Side-chain replacements in a minibinder against AP-3 complex subunit beta-2-like

The site on AP-3 complex subunit beta-2-like, from Amniota, posed a problem of mixed chemistry. Its helices presented aliphatic and aromatic side chains among charged and polar ones, so a binder had to cover nonpolar surface without stranding charges away from water.

Target sequence: MLLHPSLQLEVLTNLANETNIPTVLREFQTYIRSMDKDFVAATIQAIGRCATNIGRVRDTCLNGLVQLLSNRDELVVAESVVVIKKLLQMQPAQHGEIIKHLAKLTDNIQVPMARASILWLIGEYCEHVPRIAPDVLRKMAKSFTAEEDIVKLQVINLAAKLYLTNSKQ

Starting minibinder: GMSFKEFKEKYSKNDPLGLLAFATAVIAKEGDLSDEEIEEIYQFVVKRYGLSPEQEKKLRENAEEFIKAMN

Computed backbone of the complex, before any changes:
């Protein structure tokens, strides 16, 4: 007998580990296609809860969340941003690791909304990652004229935020 | 030129043009952008923030000053 979808989601979330996380995420990817928008949101939130783990489980779940930032469904994108932000709020000791991971992923993310969302997140936490944020800004500045307008805006905002929060000369 | 500390002390809701000029200058220098690419930044900022011709003049003057100071 199959479990109710919301119960199956909770069971998979609580059993997630380094061995099974690729399989768990593949199943969650099928849930995200559901017509039930509350279930889709709950699935994305469950990926976030799995990402509260350390090491490979966290990194794999962050990859999954960042890939969802490129989703065609705006509700999926918005919920993924919220979940990543909640992870940052819940894990202040992990800001460097999470932001470093997001910054690495920007190299391969082409969808403008996803690029802008990642830059916005880095900007919100730039004072906590004083060595990472300047490198991201330099990389994005080099490609500034080639970026879409929503990305250009976030590069400008990052530049302003970074230098307003820098306590050193 | 203006130091970072001096810039931070002058920042307020009353000097958003200074902030935008500084952001422009930082992007120009960090990106090693050509004069043509810097012009694209000005055009984007003017359009996005709805700057008047007087505000645009101030933006450009302040950014040029910041760029020179960063050399």
């Amino acid at each position: 007998m199959l479990l109710h979808p919301s119960l199956q989601l909770e069971v998979l979330t609580n059993l997630a580990n380094e061995t099974n996380i690729p399989t768990v995420l593949r199943e969650f990817q099928t849930y995200i296609r559901s017509m039930d928008k509350d279930f889709v949101a709950a699935t994305i939130q469950a990926i976030g809860r799995c990402a509260t783990n350390i090491g490979r489980v966290r990194d794999t779940c962050l990859n999954g969340l960042v890939q969802l930032l490129s989703n065609r469904d705006e509700l999926v994108v918005a919920e993924s941003v919220v979940v990543i932000k909640k992870l940052l709020q819940m894990q202040p000791a992990q800001h460097g690791e999470i932001i470093k991971h997001l910054a690495k992923l920007t190299d391969n993310i082409q969808v403008p909304m996803a690029r802008a969302s990642i830059l916005w997140l880095i900007g919100e936490y730039c004072e906590h990652v004083p060595r990472i944020a300047p490198d991201v800004l330099r990389k994005m500045a080099k490609s500034f004229t080639a970026e879409e307008d929503i990305v250009k805006l976030q590069v400008i905002n990052l530049a302003a935020k970074l230098y307003l929060t820098n306590s050193k000369q | 030129g203006m130091s970072f500390k001096e810039f931070k002390e002058k920042y307020s809701k009353n000097d958003p043009l200074g902030l935008l000029a500084f952001a422009t200058a930082v992007i120009a220098k960090e990106g090693d952008l050509s004069d043509e690419e810097i012009e694209e930044i000005y055009q984007f900022v003017v359009k996005r923030y709805g700057l008047s011709p007087e505000q645009e003049k101030k933006l450009r003057e302040n950014a040029e000053e910041f760029i020179k100071a960063m050399n």

All structures and changes in binding described here were computed, not measured. Each step made replacements in the parent, the best design up to that point. Residues numbered up to 71 belong to the binder, and those above 100 to the target.

1. V26→D/L33→W was strongly disfavored by the calculation. V26, in helix 2, had rested against target A159 and Y163, whereas aspartate only grazed L137 and A159. In the loop, W33 spread over target K142, F144 and T145, and binder E37 lost T145. Either a carboxylate beside nonpolar surface or a crowded loop could have been responsible.

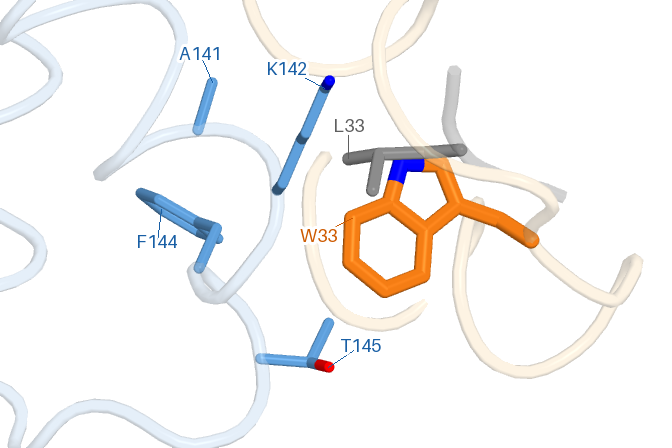
L33→W is shown near target A141, K142, F144 and T145, with the old side chain gray, the new one orange and target residues blue. Only one of the repeated predictions is pictured each time, with dashes for its possible hydrogen bonds; the description keeps to bonds found in a majority of the models.

2. L33→D/E37→D gave a large predicted loss. Leucine had brushed target A141 and K142, and D33 brushed only A141. D37, in helix 3, stayed against target T145, and binder E40 gained a salt bridge to K152. These modest contact changes did not explain the size of the loss.

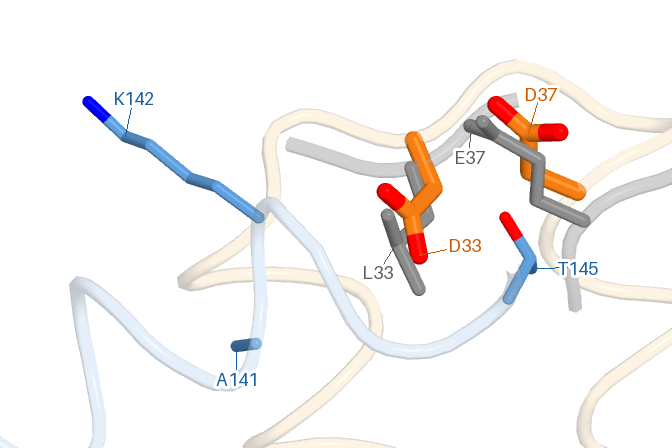
L33→D/E37→D is shown beside target A141, K142 and T145.

3. F4→P improved predicted binding and was carried forward. The phenylalanine in helix 1 had leaned on target Y163, while proline made no lasting contact. Proline is often accommodated in the first turn of a helix, so the benefit may have been conformational.

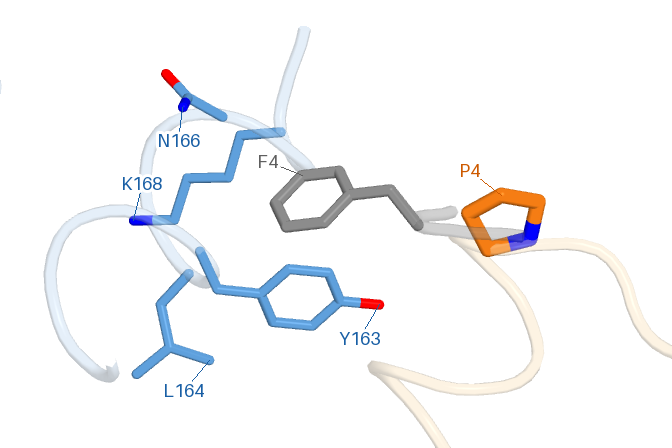
F4→P is shown with target Y163, L164, N166 and K168.

4. I38→K left predicted binding essentially unchanged and was not kept. Neither side chain at this helix 3 position engaged the target, which probably explained the tolerance of a charge. Elsewhere, binder F7 gained target L164 and binder K8 lost S167.

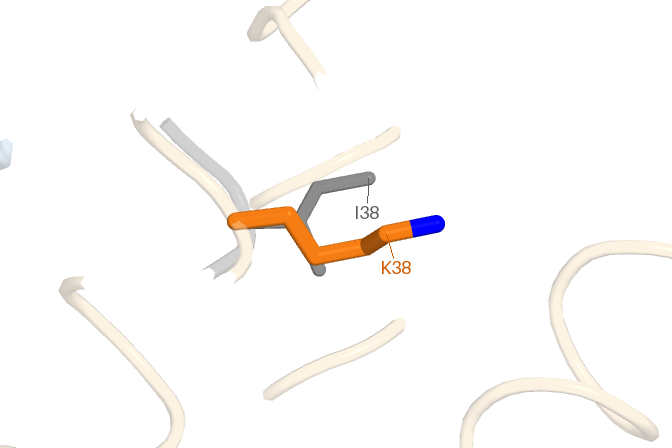
I38→K is shown with no target residue close enough to be drawn.

5. K8→R was neutral in the calculation, and the parent stood. This helix 1 position kept its positive charge and exchanged contact with target S167 for contact with L164, apparently an even trade.

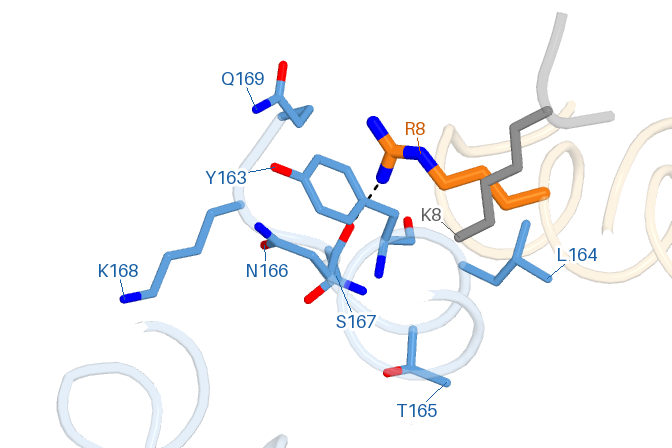
K8→R is shown alongside target Y163 through Q169.

6. With F22→L/G31→S, the design was expected to be a much weaker binder. In the parent's helix 2, F22 lay against target Y163 and G31 skimmed A141 and K142. The variant could not be placed reliably on the target. Loss of the aromatic ring or crowding where glycine had left room might have contributed, but the two were not separated.

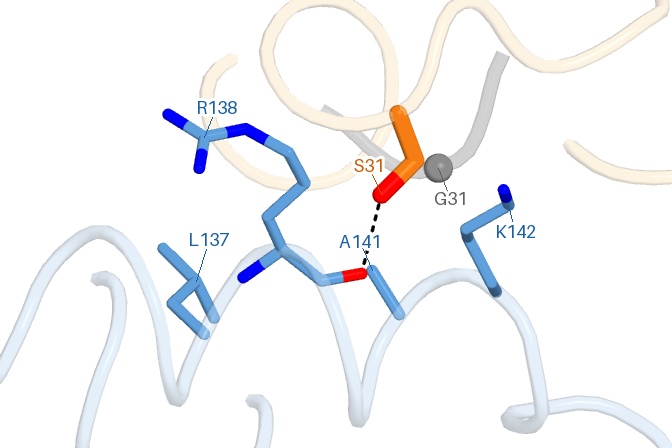
G31→S is shown near target L137, R138, A141 and K142.

7. I27→L/I41→L sharply reduced predicted binding. I27, in helix 2, had nestled among target A141, F144, V155, I156 and A159, with I41 of helix 3 also meeting F144. No dependable model of the new complex emerged. Because leucine matches isoleucine in size and is similarly hydrophobic, the result suggested that branching mattered at one or both positions.

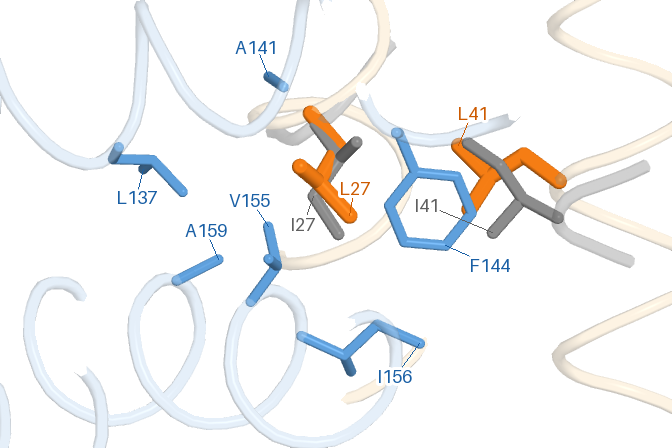
I27→L/I41→L is shown with target A141, F144, V155, I156 and A159.

8. K8→R/F22→Y/R48→Q was favored by the calculation and became the parent. R8 left target S167 for L164 and a salt bridge with E127. Y22 preserved the aromatic contact with target Y163 and also reached Q169, while Q48, in helix 3, touched L153 more lightly than arginine had. Binder Y11 gained L164 and V26 lost A159. K8→R alone had been neutral, so the gain probably involved the other replacements or the combination.

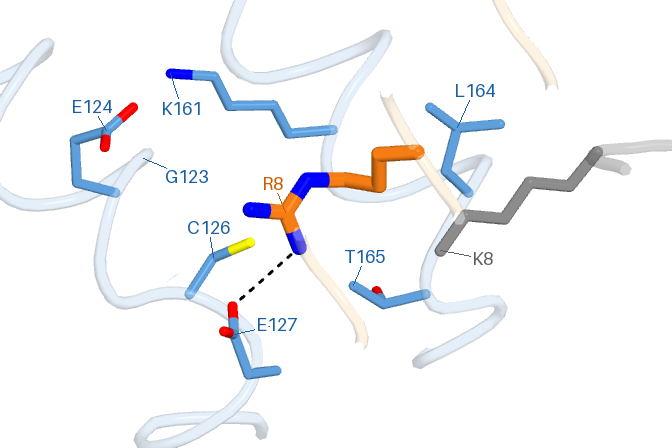
K8→R is shown near target E124, E127, K161 and L164, with the old binder laid onto the new pose.

9. F7→V/E40→Q/K58→L made no appreciable difference to predicted binding and was set aside. Valine gave up a faint contact between helix 1 and target L164. Q40 met target T145 as glutamate had, and position 58, in helix 4, remained outside the interface.

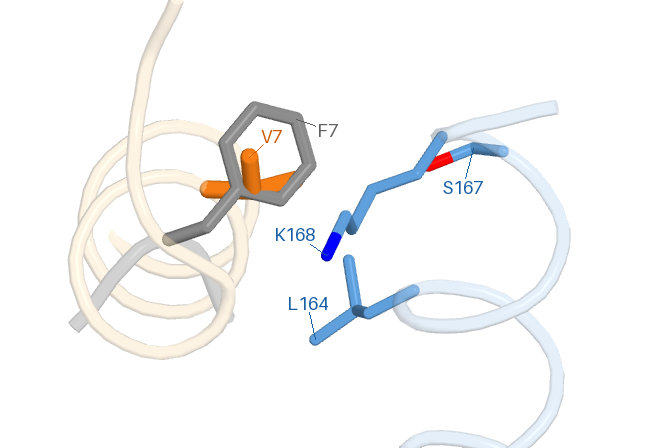
F7→V is shown beside target L164, S167 and K168.

10. Y22→F/I27→F produced a large predicted loss. F22 kept target Y163 but not Q169, and F27 reached L137 in place of A159. The binder shifted, and its R8 lost both E127 and L164. A ring too bulky for the space around position 27 was a plausible cause, although the reversion at position 22 could have contributed.

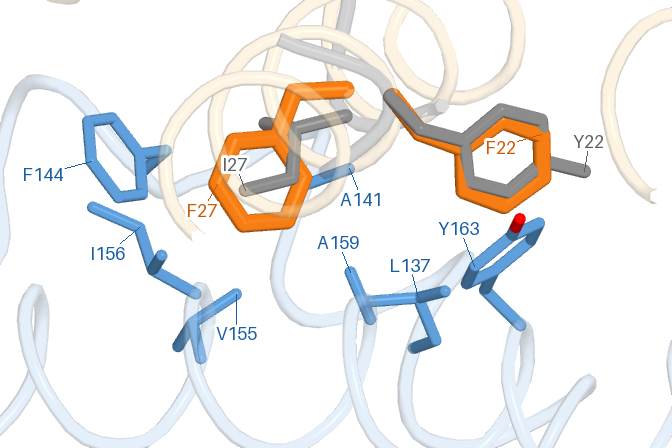
Y22→F/I27→F is shown with target L137, F144, I156, A159 and Y163.

11. E40→Q on its own left predicted binding about the same and was not retained. Acid and amide both lay against target T145 from helix 3, suggesting that this contact did not need a charge.

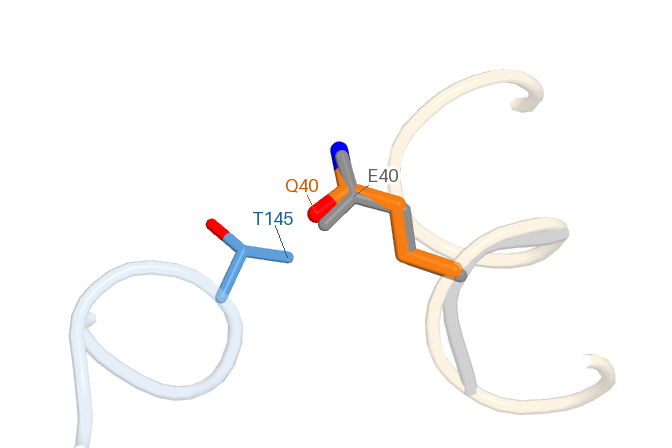
E40→Q is shown next to target T145.

12. L19→T was neither favored nor disfavored by the calculation, so leucine stayed. In helix 2, L19 had spanned target A160, Y163 and L164, whereas the smaller threonine reached only A160. The salt bridge from binder R8 to E127 also disappeared, implying that these lost contacts contributed little.

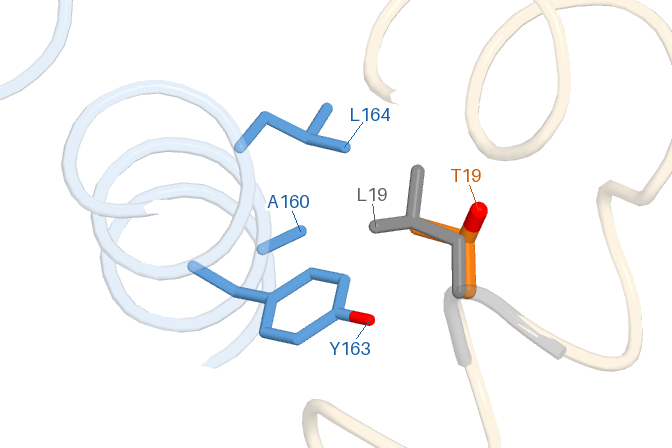
L19→T is shown with target A160, Y163 and L164.

13. After I27→V/I41→V/Y49→K, predicted binding was level with that of the parent, which was kept. V27 still met target A141, F144 and I156, though not V155 or A159, and V41 retained F144. In helix 3, Y49 had rested on target L153, while lysine merely grazed L153 and N157. Helix 1 contacts moved from target E127 and L164 to Y163. Valine shares isoleucine's β-branch, which may explain why the valine pair was tolerated and the leucine pair was not.

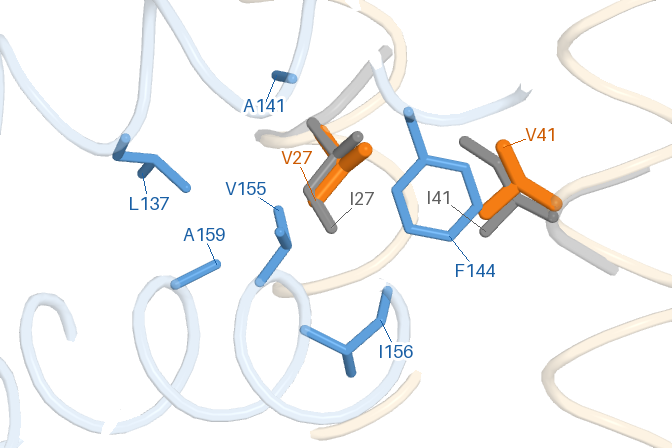
I27→V/I41→V is shown near target A141, F144, V155, I156 and A159.

14. I27→T/E30→R/G31→E was heavily disfavored by the calculation, and the bound arrangement became uncertain. In the parent, I27 occupied the nonpolar patch around target F144, E30 lay against R138, and G31 approached A141 and K142. A buried hydroxyl, repulsion between arginines, or added bulk at the glycine could each have disrupted this stretch of helix 2.

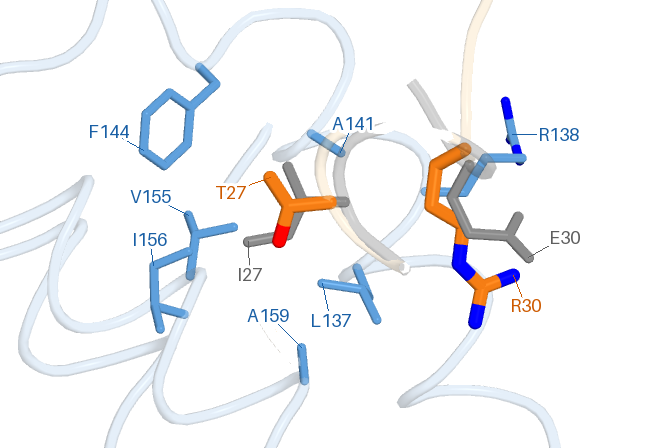
I27→T/E30→R is shown with target R138, A141, F144 and I156.

15. L33→F reduced predicted binding. Where leucine had only brushed target A141 and K142, the ring pressed against both and against F144 and T145. Binder F44 gained F144 and Y49 gained I156, but Y11 lost L164. As with tryptophan earlier, more loop contact accompanied a poorer result, perhaps because the bulk disturbed how the helices sat.

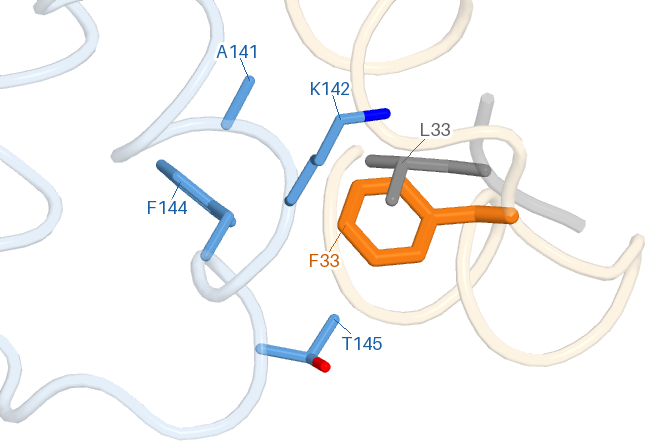
L33→F is shown beside target A141, K142, F144 and T145.

16. Y22→N/Y49→F brought neither a predicted gain nor a loss and was not adopted. N22 kept target Y163 but lost Q169, and F49 covered L153 as tyrosine had. An aromatic ring at position 22 therefore seemed dispensable, at least alongside F49.

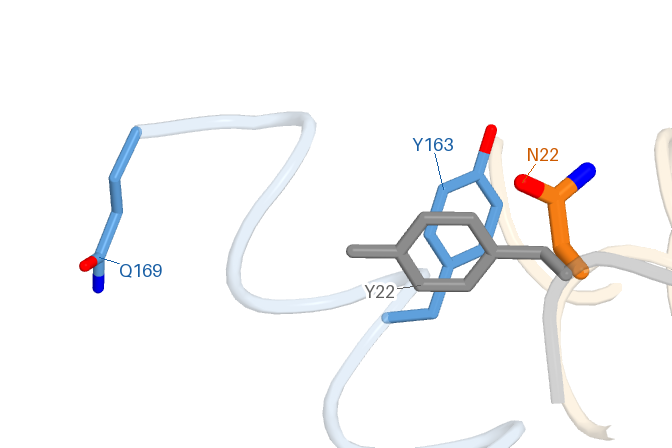
Y22→N is shown with target Y163 and Q169.

17. R8→K/Y49→F was expected to give a stronger binder and was retained. K8 gave up target E127 and L164, while F49 remained on L153. The binder shifted, bringing its M2, P4 and F7 onto target N157, L153 and I156, respectively, and taking I27 off A159. This new packing may have outweighed the lost salt bridge. Neither replacement could be credited alone, since earlier tests of K8→R and Y22→N/Y49→F had been neutral.

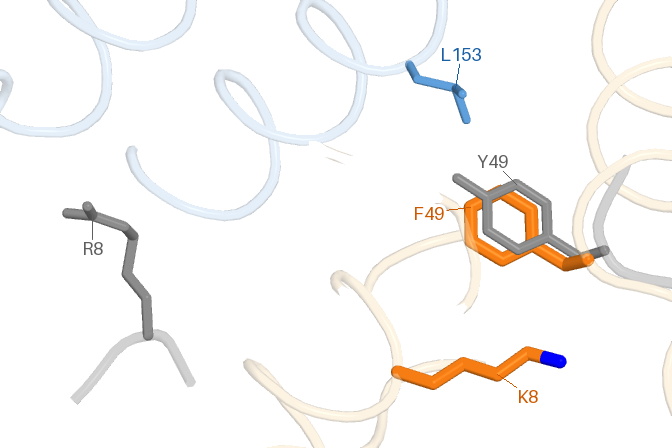
R8→K/Y49→F is shown with target L153, the old binder being laid onto the new pose.

The best design came from step 17 and differed from the start by F4→P/F22→Y/R48→Q/Y49→F. Its predicted binding was greatly improved over the start, and its interface was modelled with confidence.

Final sequence: GMSPKEFKEKYSKNDPLGLLAYATAVIAKEGDLSDEEIEEIYQFVVKQFGLSPEQEKKLRENAEEFIKAMN

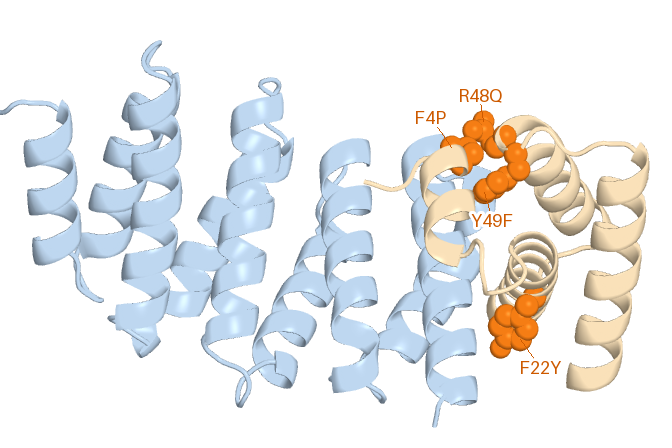
The whole final complex is shown with the target pale blue, the binder pale orange and side chains that differ from the start as orange spheres.

Overall, the predictions favored nonpolar, β-branched side chains at binder positions 27 and 41, facing the patch around target F144. Binder F44, never varied, covered target D149, K152, L153 and I156, while F49 met L153 and Q48 hydrogen-bonded to D149. Proline was preferred to phenylalanine at position 4. Binder F7, Y11, L19 and Y22 covered the target helix from I156 to L164, although positions 19 and 22 tolerated smaller polar residues. Salt bridges joined binder K10 to E124 and binder E30 to R138.

The calculation disfavored aromatic bulk in place of L33. It also disfavored designs with leucine, phenylalanine or threonine at position 27, aspartate at 26 or 33, or a replacement for G31, although each of these was tested only in combination. Additional contacts or salt bridges were not by themselves a reliable sign of better predicted binding.